A binder at this site must cover apolar side chains spread across loops and strands while satisfying the backbone groups and polar residues that lie among them. The target is a Reelin domain-containing protein from Meganyctiphanes norvegica, and the binder is a 63-residue minibinder with three helices and a C-terminal loop. All structures and outcomes described here are computed predictions, with no experimental test behind them.

Target sequence: MWIPVSVLSWALVVGMASAHSTGAPAIACSDMTPLHGVDPQPPPSPYSLTYSEIGTGYNVVLEAAGGDSFKGFFIQAREPGTSNLIGAFNFDSSDIQYVDCSGGTNNAVTHTSSSEKTKIEVTWEPSIGFTGEAVFTASVVRAKTEFWVRQESDVIIIQS

Starting binder sequence: QTKREEFEEYALNEELKEELLEYYKENTGIEVDWDNSSDEEIEEFFDWMKENGFAFLMSFLDQ

Predicted structure:
């Protein structure tokens, strides 16, 4: 029995899709660190990362104190102590775009421009059937040499 | 300072550069030969990357 060439072509396409499906480089997604050539600022971050329940998901807010601002951000939801991303974000703002990390879809968000920002608001839904702990994780850029990486919200307990 | 020179100064990682160029080629069909491409071609690469989810990684290019 001959294996049709089209079947082999499908297998090759699927293999190439795995390279594409990782999206952003793994180091960018796991480290959440911009290419600024200097160390991040020491904790604590001056920015607030909080959440509140809304329906089956969460409203997530990254916010600067009065008189402060930021130019860039990168936000994920992770299992605590890991680089395992969970769930998906949604938003209604031209200041925000998706990053597809670790072969997922809509599982991280970043800025669209370096304009000064004081508040970023997104919604997040846990993965269908997920039960466990989650934490929002953000890196924030005030300036080229002034940024904080992987600050965390309070831990969320997700019951399916 | 060109965007090529800024990337080389700040990123310091040839493997990351090769991965980003391959990602760009996979999504646009455009192959960038880093050492021989014009500054305009390099700028188009970075602009596309920033608009396609890499704005945070590339925030060093924002003045």
């Amino acid at each position: 029995m001959w294996i049709p060439v089209s079947v082999l072509s499908w297998a090759l396409v699927v293999g190439m899709a795995s390279a594409h499906s990782t999206g952003a480089p793994a180091i960018a997604c796991s480290d959440m660190t911009p290419l600024h050539g200097v160390d991040p600022q020491p904790p604590p971050s001056p920015y607030s990362l909080t959440y509140s329940e809304i329906g089956t998901g969460y409203n997530v807010v990254l916010e600067a104190a009065g008189g402060d601002s930021f130019k860039g951000f990168f936000i994920q939801a992770r299992e605590p102590g890991t680089s395992n991303l969970i769930g998906a974000f949604n938003f209604d703002s031209s200041d925000i775009q998706y990053v597809d990390c670790s072969g997922g879809t809509n599982n991280a968000v970043t800025h669209t421009s370096s304009s000064e920002k004081t508040k970023i608001e997104v919604t997040w839904e846990p993965s269908i059937g997920f039960t466990g702990e989650a934490v929002f994780t953000a890196s924030v850029v005030r300036a080229k040499t002034e940024f904080w990486v992987r600050q965390e919200s309070d831990v969320i307990i997700i019951q399916s | 300072q060109t965007k090529r020179e800024e990337f080389e100064e700040y990123a310091l990682n040839e493997e990351l550069k090769e991965e980003l160029l391959e990602y760009y080629k996979e999504n646009t069909g455009i192959e960038v030969d880093w050492d021989n491409s014009s500054d305009e071609e390099i700028e188009e690469f970075f602009d596309w990357m920033k608009e396609n989810g890499f704005a945070f990684l590339m925030s060093f290019l924002d003045q």

In the starting model, binder F56 sits among target T33, P34, G72, F73, F74, H111, S139 and V141. Binder L57 and F60 lie along target L35 and H36, and binder F54 rests against target A24 and P25. Each trial mutates the baseline, meaning the best binder design so far.

In trial 1, the L16F+F54I mutations greatly compromise predicted affinity for the target. Beforehand, binder L16 touches target L35, and binder F54 covers target A24 and P25. The variant cannot be placed reliably. Added bulk in helix 2 or loss of the ring at position 54 could be responsible, and the starting design remains the baseline.

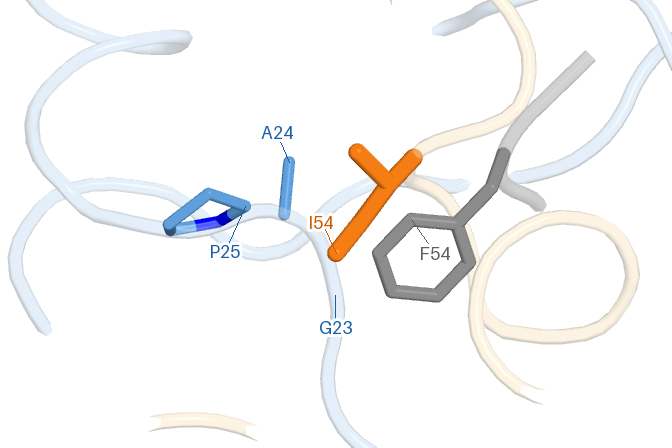
Binder F54I is shown near target G23, A24 and P25, with the old side chain gray, the new one orange and target residues blue. Only one of the repeated predictions is pictured each time, with dashes for its possible hydrogen bonds; a bond that most other predictions lack is treated as absent in the text.

In trial 2, Y10R+L16E+M58L+Q63I yields a much tighter predicted binder and becomes the baseline. Binder Y10 lies against target H36, whereas R10 contacts target L35 and hydrogen-bonds to its backbone, despite the nearby positive charge of target K144. Binder position 16 shifts from target L35 to I27, and binder L58 only grazes target L35. Where binder Q63 makes marginal contact, I63 settles against target K71, S114, V141 and A143. Binder L12, E19 and Y23 also gain contacts with target I27, P25 and A24, respectively. Broader apolar burial and the new hydrogen bond plausibly contribute, although no mutation is isolated.

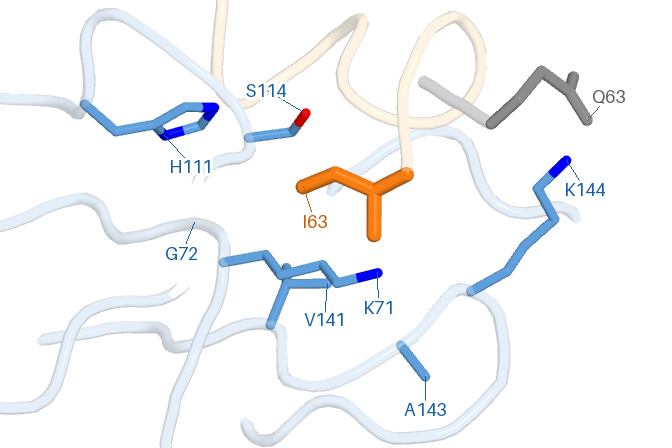
Binder Q63I is shown with target K71, S114, V141 and A143, the old binder laid onto the new pose.

For target binding, E51R+F56M+L57Y+F60W in trial 3 is predicted to be strongly detrimental. Binder E51 scarcely reaches target Q97, but binder F56 fills the pocket around target F74, and binder L57 and F60 hold target L35 and H36. No dependable pose results, perhaps because closely fitted side chains change shape together. The mutations are dropped.

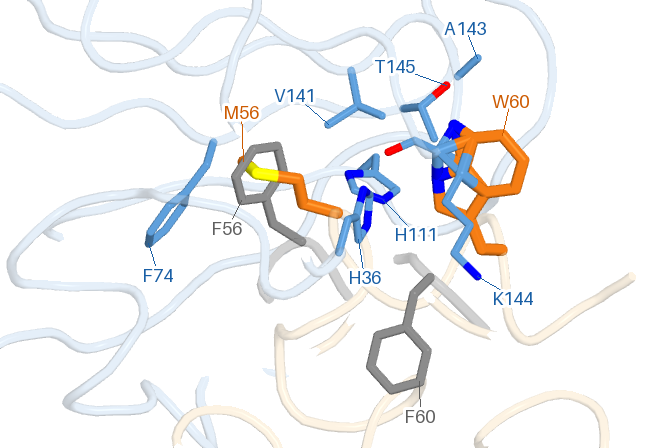
Binder F56M+F60W is shown near target H36, F74, H111 and V141.

In trial 4, the L12I+E51K mutations boost predicted affinity and are carried forward. Binder I12 keeps the contact of L12 with target I27 but loses that with target L35. Binder K51, like E51, only brushes target Q97. These contacts do not explain the gain.

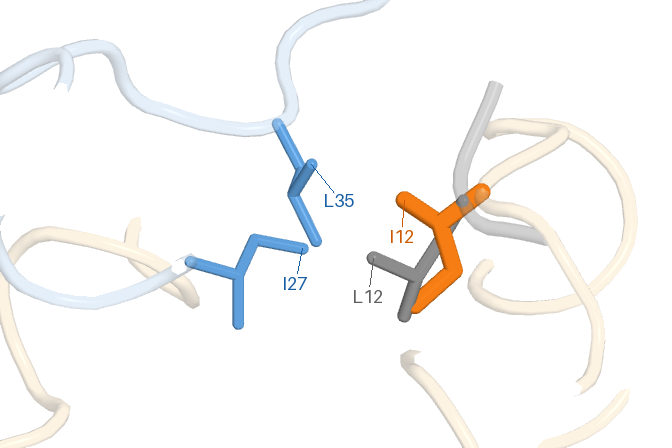
Binder L12I is shown beside target I27 and L35.

In trial 5, K51N+F56Y+F60E+D62R yields a far looser predicted binder and is discarded. Binder Y56 brings a hydroxyl to a largely apolar pocket, and E60 puts a charge where a ring covers target L35 and H36. Binder D62, which contacts target S114, is also replaced. The cost of burying polar groups is a possible cause, but the model offers no trustworthy pose to inspect.

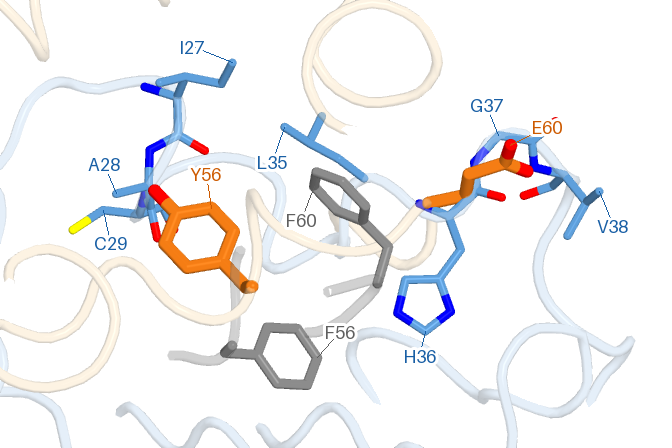
Binder F56Y+F60E, laid onto the earlier pose, is shown near target I27, A28, L35 and H36.

As far as modelled binding goes, F60Y+I63Q in trial 6 is highly detrimental, so the baseline stands. Binder Y60 preserves the contacts with target L35 and H36 but loses a backbone hydrogen bond to target K144. Binder Q63 leaves the patch formed by target K71, S114, V141 and A143 for target K144. Binder R10 also loses its hold on target L35 and H36. A new salt bridge from binder E6 to target K144 apparently cannot offset these losses.

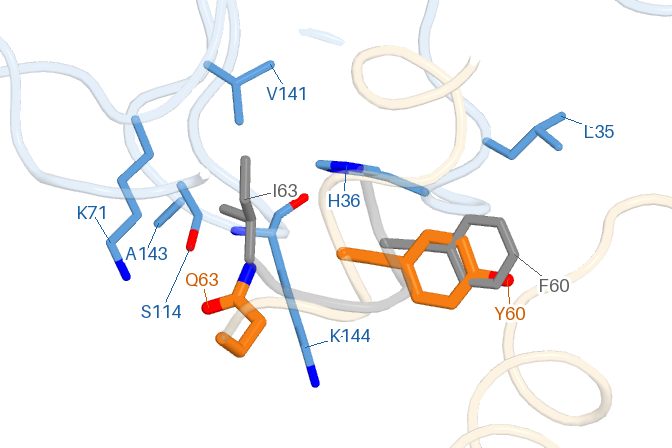
Binder F60Y+I63Q is shown with target L35, H36, K71, S114, V141, A143 and K144.

In trial 7, the A11G+I12V mutations raise computed affinity and join the baseline. Binder position 11 has no persistent target contact before or after. The smaller V12 touches target L35 as well as I27, while binder F7 gains contact with target L35 and binder L20 with target I27. A slimmer, more flexible loop may let the flanking helices settle onto these apolar residues.

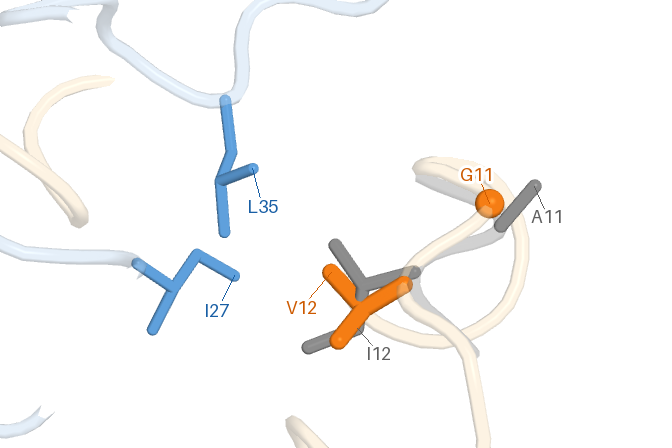
Binder A11G+I12V is shown beside target I27 and L35.

In trial 8, E19Q+E26P+K50A+F56S yields a much looser predicted binder, which lacks a reliable pose and is set aside. Serine probably leaves the pocket of binder F56 largely empty, and proline may distort helix 2. The contacts of binder E19 with target P25 and of the binder K50 backbone with target Q97 may also suffer.

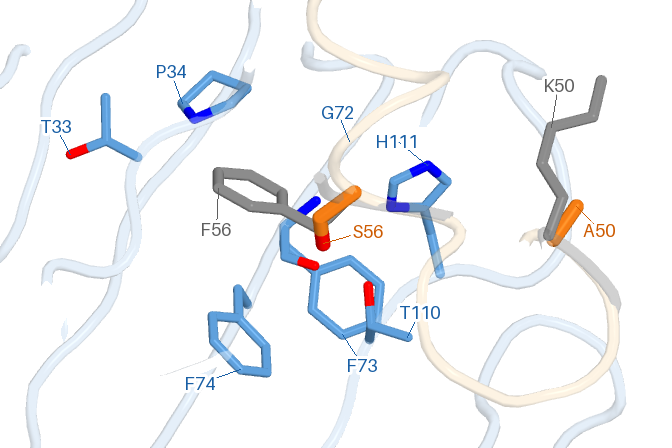
Binder K50A+F56S, laid onto the earlier pose, is shown with target T33, P34, F73, F74 and H111.

For predicted binding, R10F+A55G+L57Y+D62Q in trial 9 is severely detrimental and is not kept. Binder F10 cannot reproduce the arginine's hydrogen bond to target L35, and G55 lacks the methyl that meets target H111. Binder Y57 may be too large for the leucine's place against target I27, A28 and L35. With the variant's position uncertain, these remain inferences.

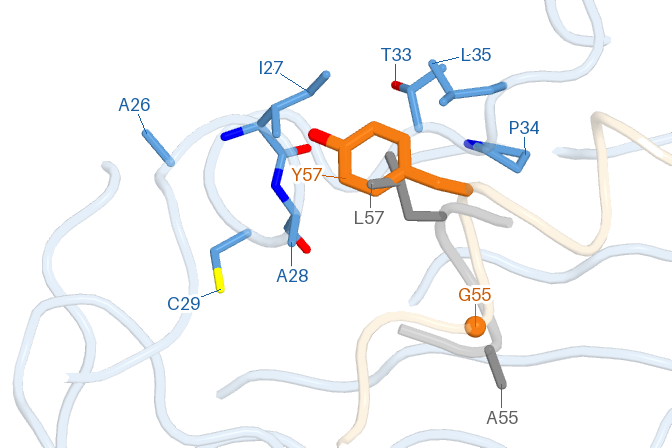
Binder A55G+L57Y, laid onto the earlier pose, is shown near target I27, A28, P34 and L35.

In trial 10, the E26Q+G53E mutations sharply reduce predicted affinity and are rejected. Binder E26 only skims target T22, whereas the binder G53 backbone hydrogen-bonds to target Q97. No convincing complex emerges, possibly because the turn after helix 3 needs the small size or backbone freedom of glycine.

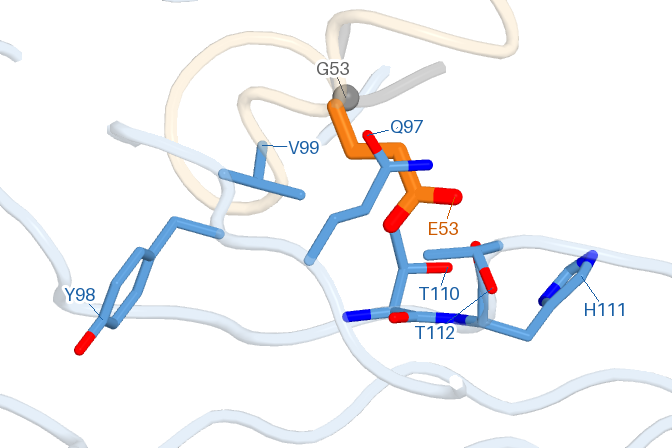
Binder G53E, laid onto the earlier pose, is shown near target Q97, Y98, V99 and H111.

In trial 11, D62Q+I63E yields a far weaker predicted binder, leaving the baseline unchanged. The backbone hydrogen bond of binder D62 to target S114 disappears, as do the contacts of binder I63 with target H36, K71, S114, V141 and A143. Neither replacement engages steadily. Binder F60 moves from target L35 toward target K71 and V141, and binder V12 and E19 lose target I27 and P25, respectively. Together with trials 2 and 6, this suggests that position 63 is better served by an apolar side chain.

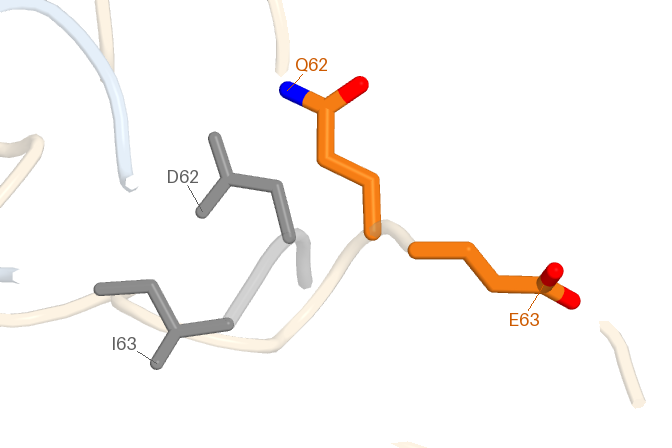
Binder D62Q+I63E is shown with the old binder laid onto the new pose and no target residue close enough to draw.

As for target binding, L20G+F54W+L57M+S59Q in trial 12 is predicted to be very detrimental and is dropped. Glycine removes the binder side chain that meets target I27 and may weaken helix 2. Binder W54 and M57 reshape the surface facing target A28 and its neighbours, while Q59 lengthens a hydrogen-bond partner of target H36. The pose is unresolved, and these effects cannot be separated.

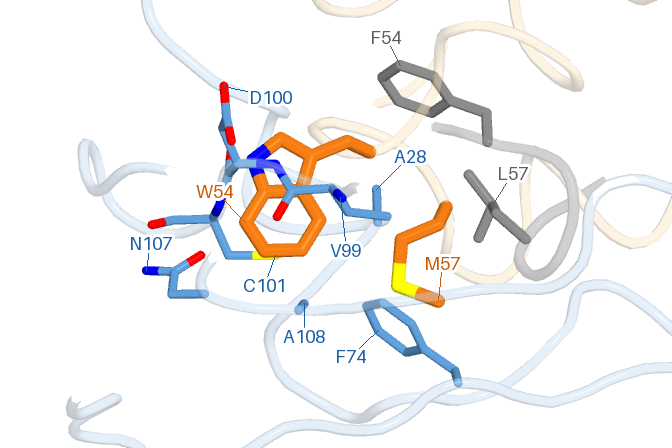
Binder F54W+L57M, laid onto the earlier pose, is shown near target A28, F74 and V99.

In trial 13, the Y23E+N27D mutations greatly compromise modelled affinity and are not retained. Binder Y23 lies across target S21, G23, A24 and P25, while binder N27 makes only glancing contact nearby. The variant has no well-defined pose. Carboxylates, which are costly to dehydrate, probably suit this stretch of small residues less than a flat ring does.

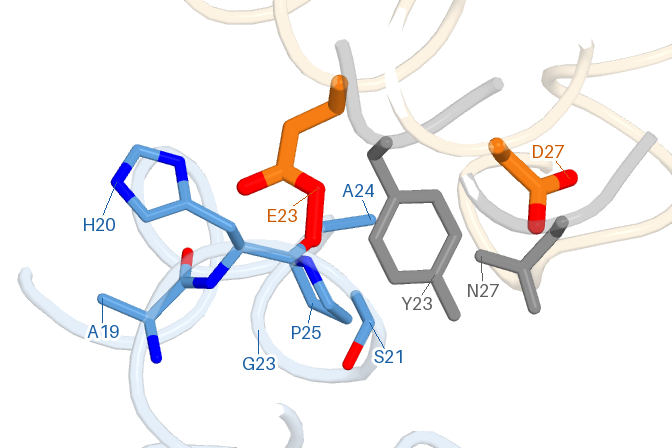
Binder Y23E+N27D is shown with target A19, H20, S21, G23, A24 and P25.

In trial 14, G53P+D62E yields a much looser predicted binder and is discarded. Binder G53 and D62 make backbone hydrogen bonds to target Q97 and S114, respectively, and the variant finds no credible placement. Proline restricts the backbone and lacks an amide hydrogen, so the result fits a preference for glycine, although D62E may contribute.

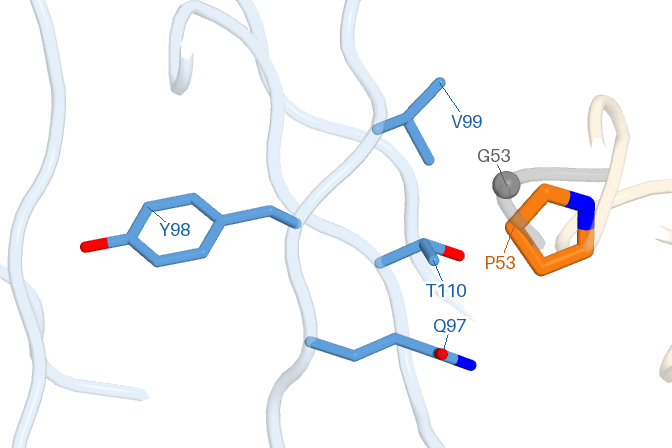
Binder G53P is shown near target Q97, Y98, V99 and T110.

For computed binding, Y23R+F60Y in trial 15 is strongly detrimental, and the baseline holds. Flexible, charged R23 replaces the binder ring covering target G23, A24 and P25, while binder Y60 adds a hydroxyl near target L35 and H36. No reliable pose remains. Changes at each position also accompany earlier losses, so either could be responsible.

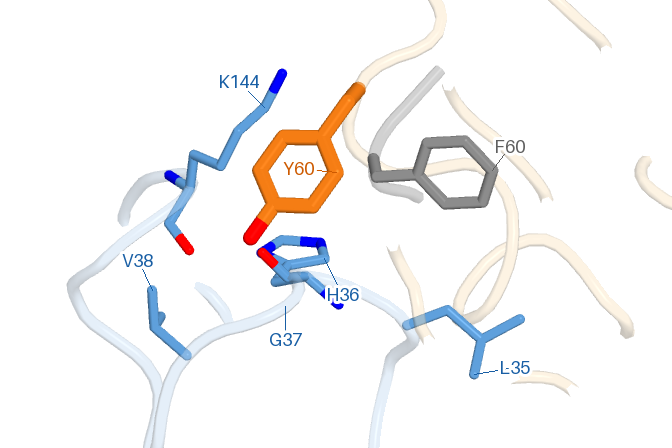
Binder F60Y, laid onto the earlier pose, is shown near target L35, H36, G37 and K144.

In trial 16, the E26L+F60M mutations severely lower predicted affinity and are set aside. Binder E26 is peripheral, whereas F60 rests on target L35 and H36. Methionine may be a poor substitute for the flat ring, but the pose is uncertain and an effect of E26L cannot be excluded.

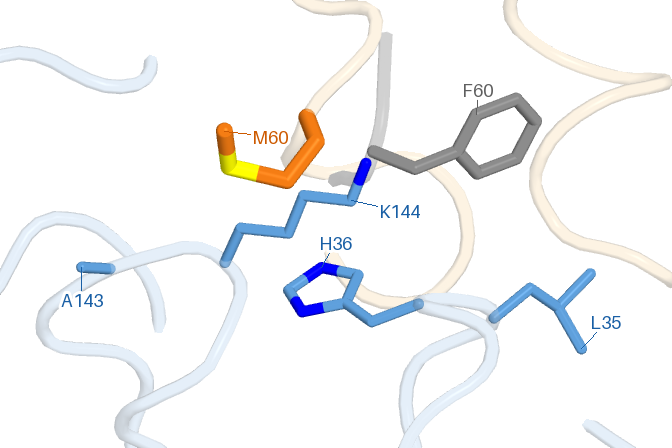
Binder F60M is shown with target L35, H36, A143 and K144.

In trial 17, R10E+K51Y+F56A+L58A yields a far looser predicted binder, which cannot be positioned with confidence and is rejected. Binder K51 and L58 hardly meet the target. Likelier causes are A56, too small to fill the pocket around target F74, and E10, whose carboxylate cannot donate a hydrogen bond to the target L35 backbone.

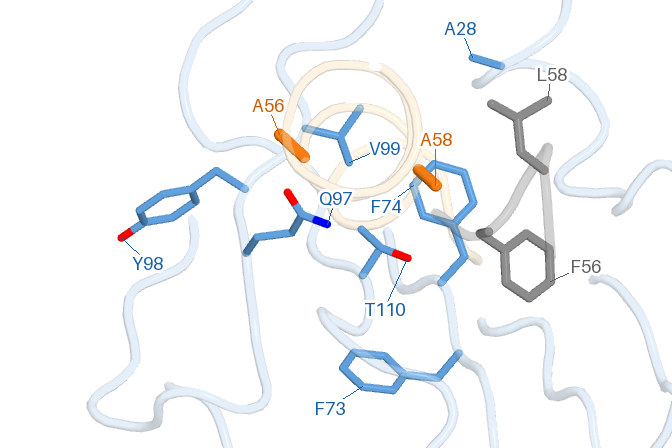
Binder F56A+L58A, laid onto the earlier pose, is shown near target A28, F73, F74 and Q97.

The best design is the baseline from trial 7, which differs from the start by Y10R+A11G+L12V+L16E+E51K+M58L+Q63I. Its interface is modelled with confidence, and its predicted binding is far better than that of the starting design.

Final binder sequence: QTKREEFEERGVNEEEKEELLEYYKENTGIEVDWDNSSDEEIEEFFDWMKKNGFAFLLSFLDI

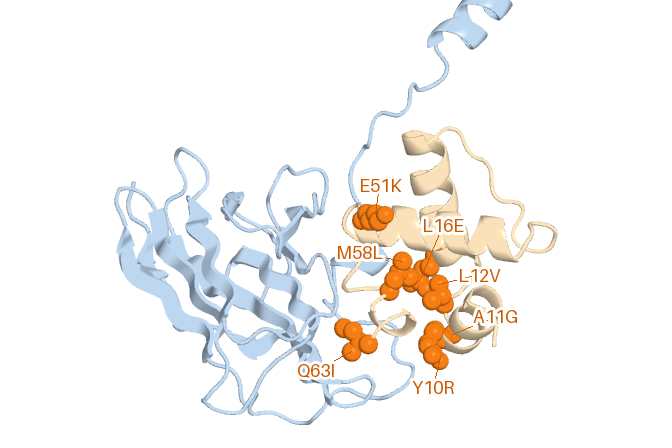
The final complex is shown with the target pale blue, the binder pale orange and side chains that differ from the start as orange spheres.

The predictions favor a binder whose C-terminal loop carries the core of the interface. F56 fills the pocket around target F74, H111 and V141, L57 pairs its backbone with target L35, and F60 covers target L35 and H36. An apolar residue such as isoleucine at binder position 63 extends coverage to target V141 and A143, and glycine at binder position 53 suits the turn beside target Q97. Around this core, the models favor the rings of binder Y23 and F54 over target A24 and P25, a compact binder G11 and V12 loop beside target I27 and L35, and a donor such as binder R10 for the target L35 backbone. They disfavor resizing the core hydrophobic side chains, replacing G53, charging position 23, and adding polarity at binder positions 56, 60 or 63. Because every trial combines mutations, each single-position preference is an inference.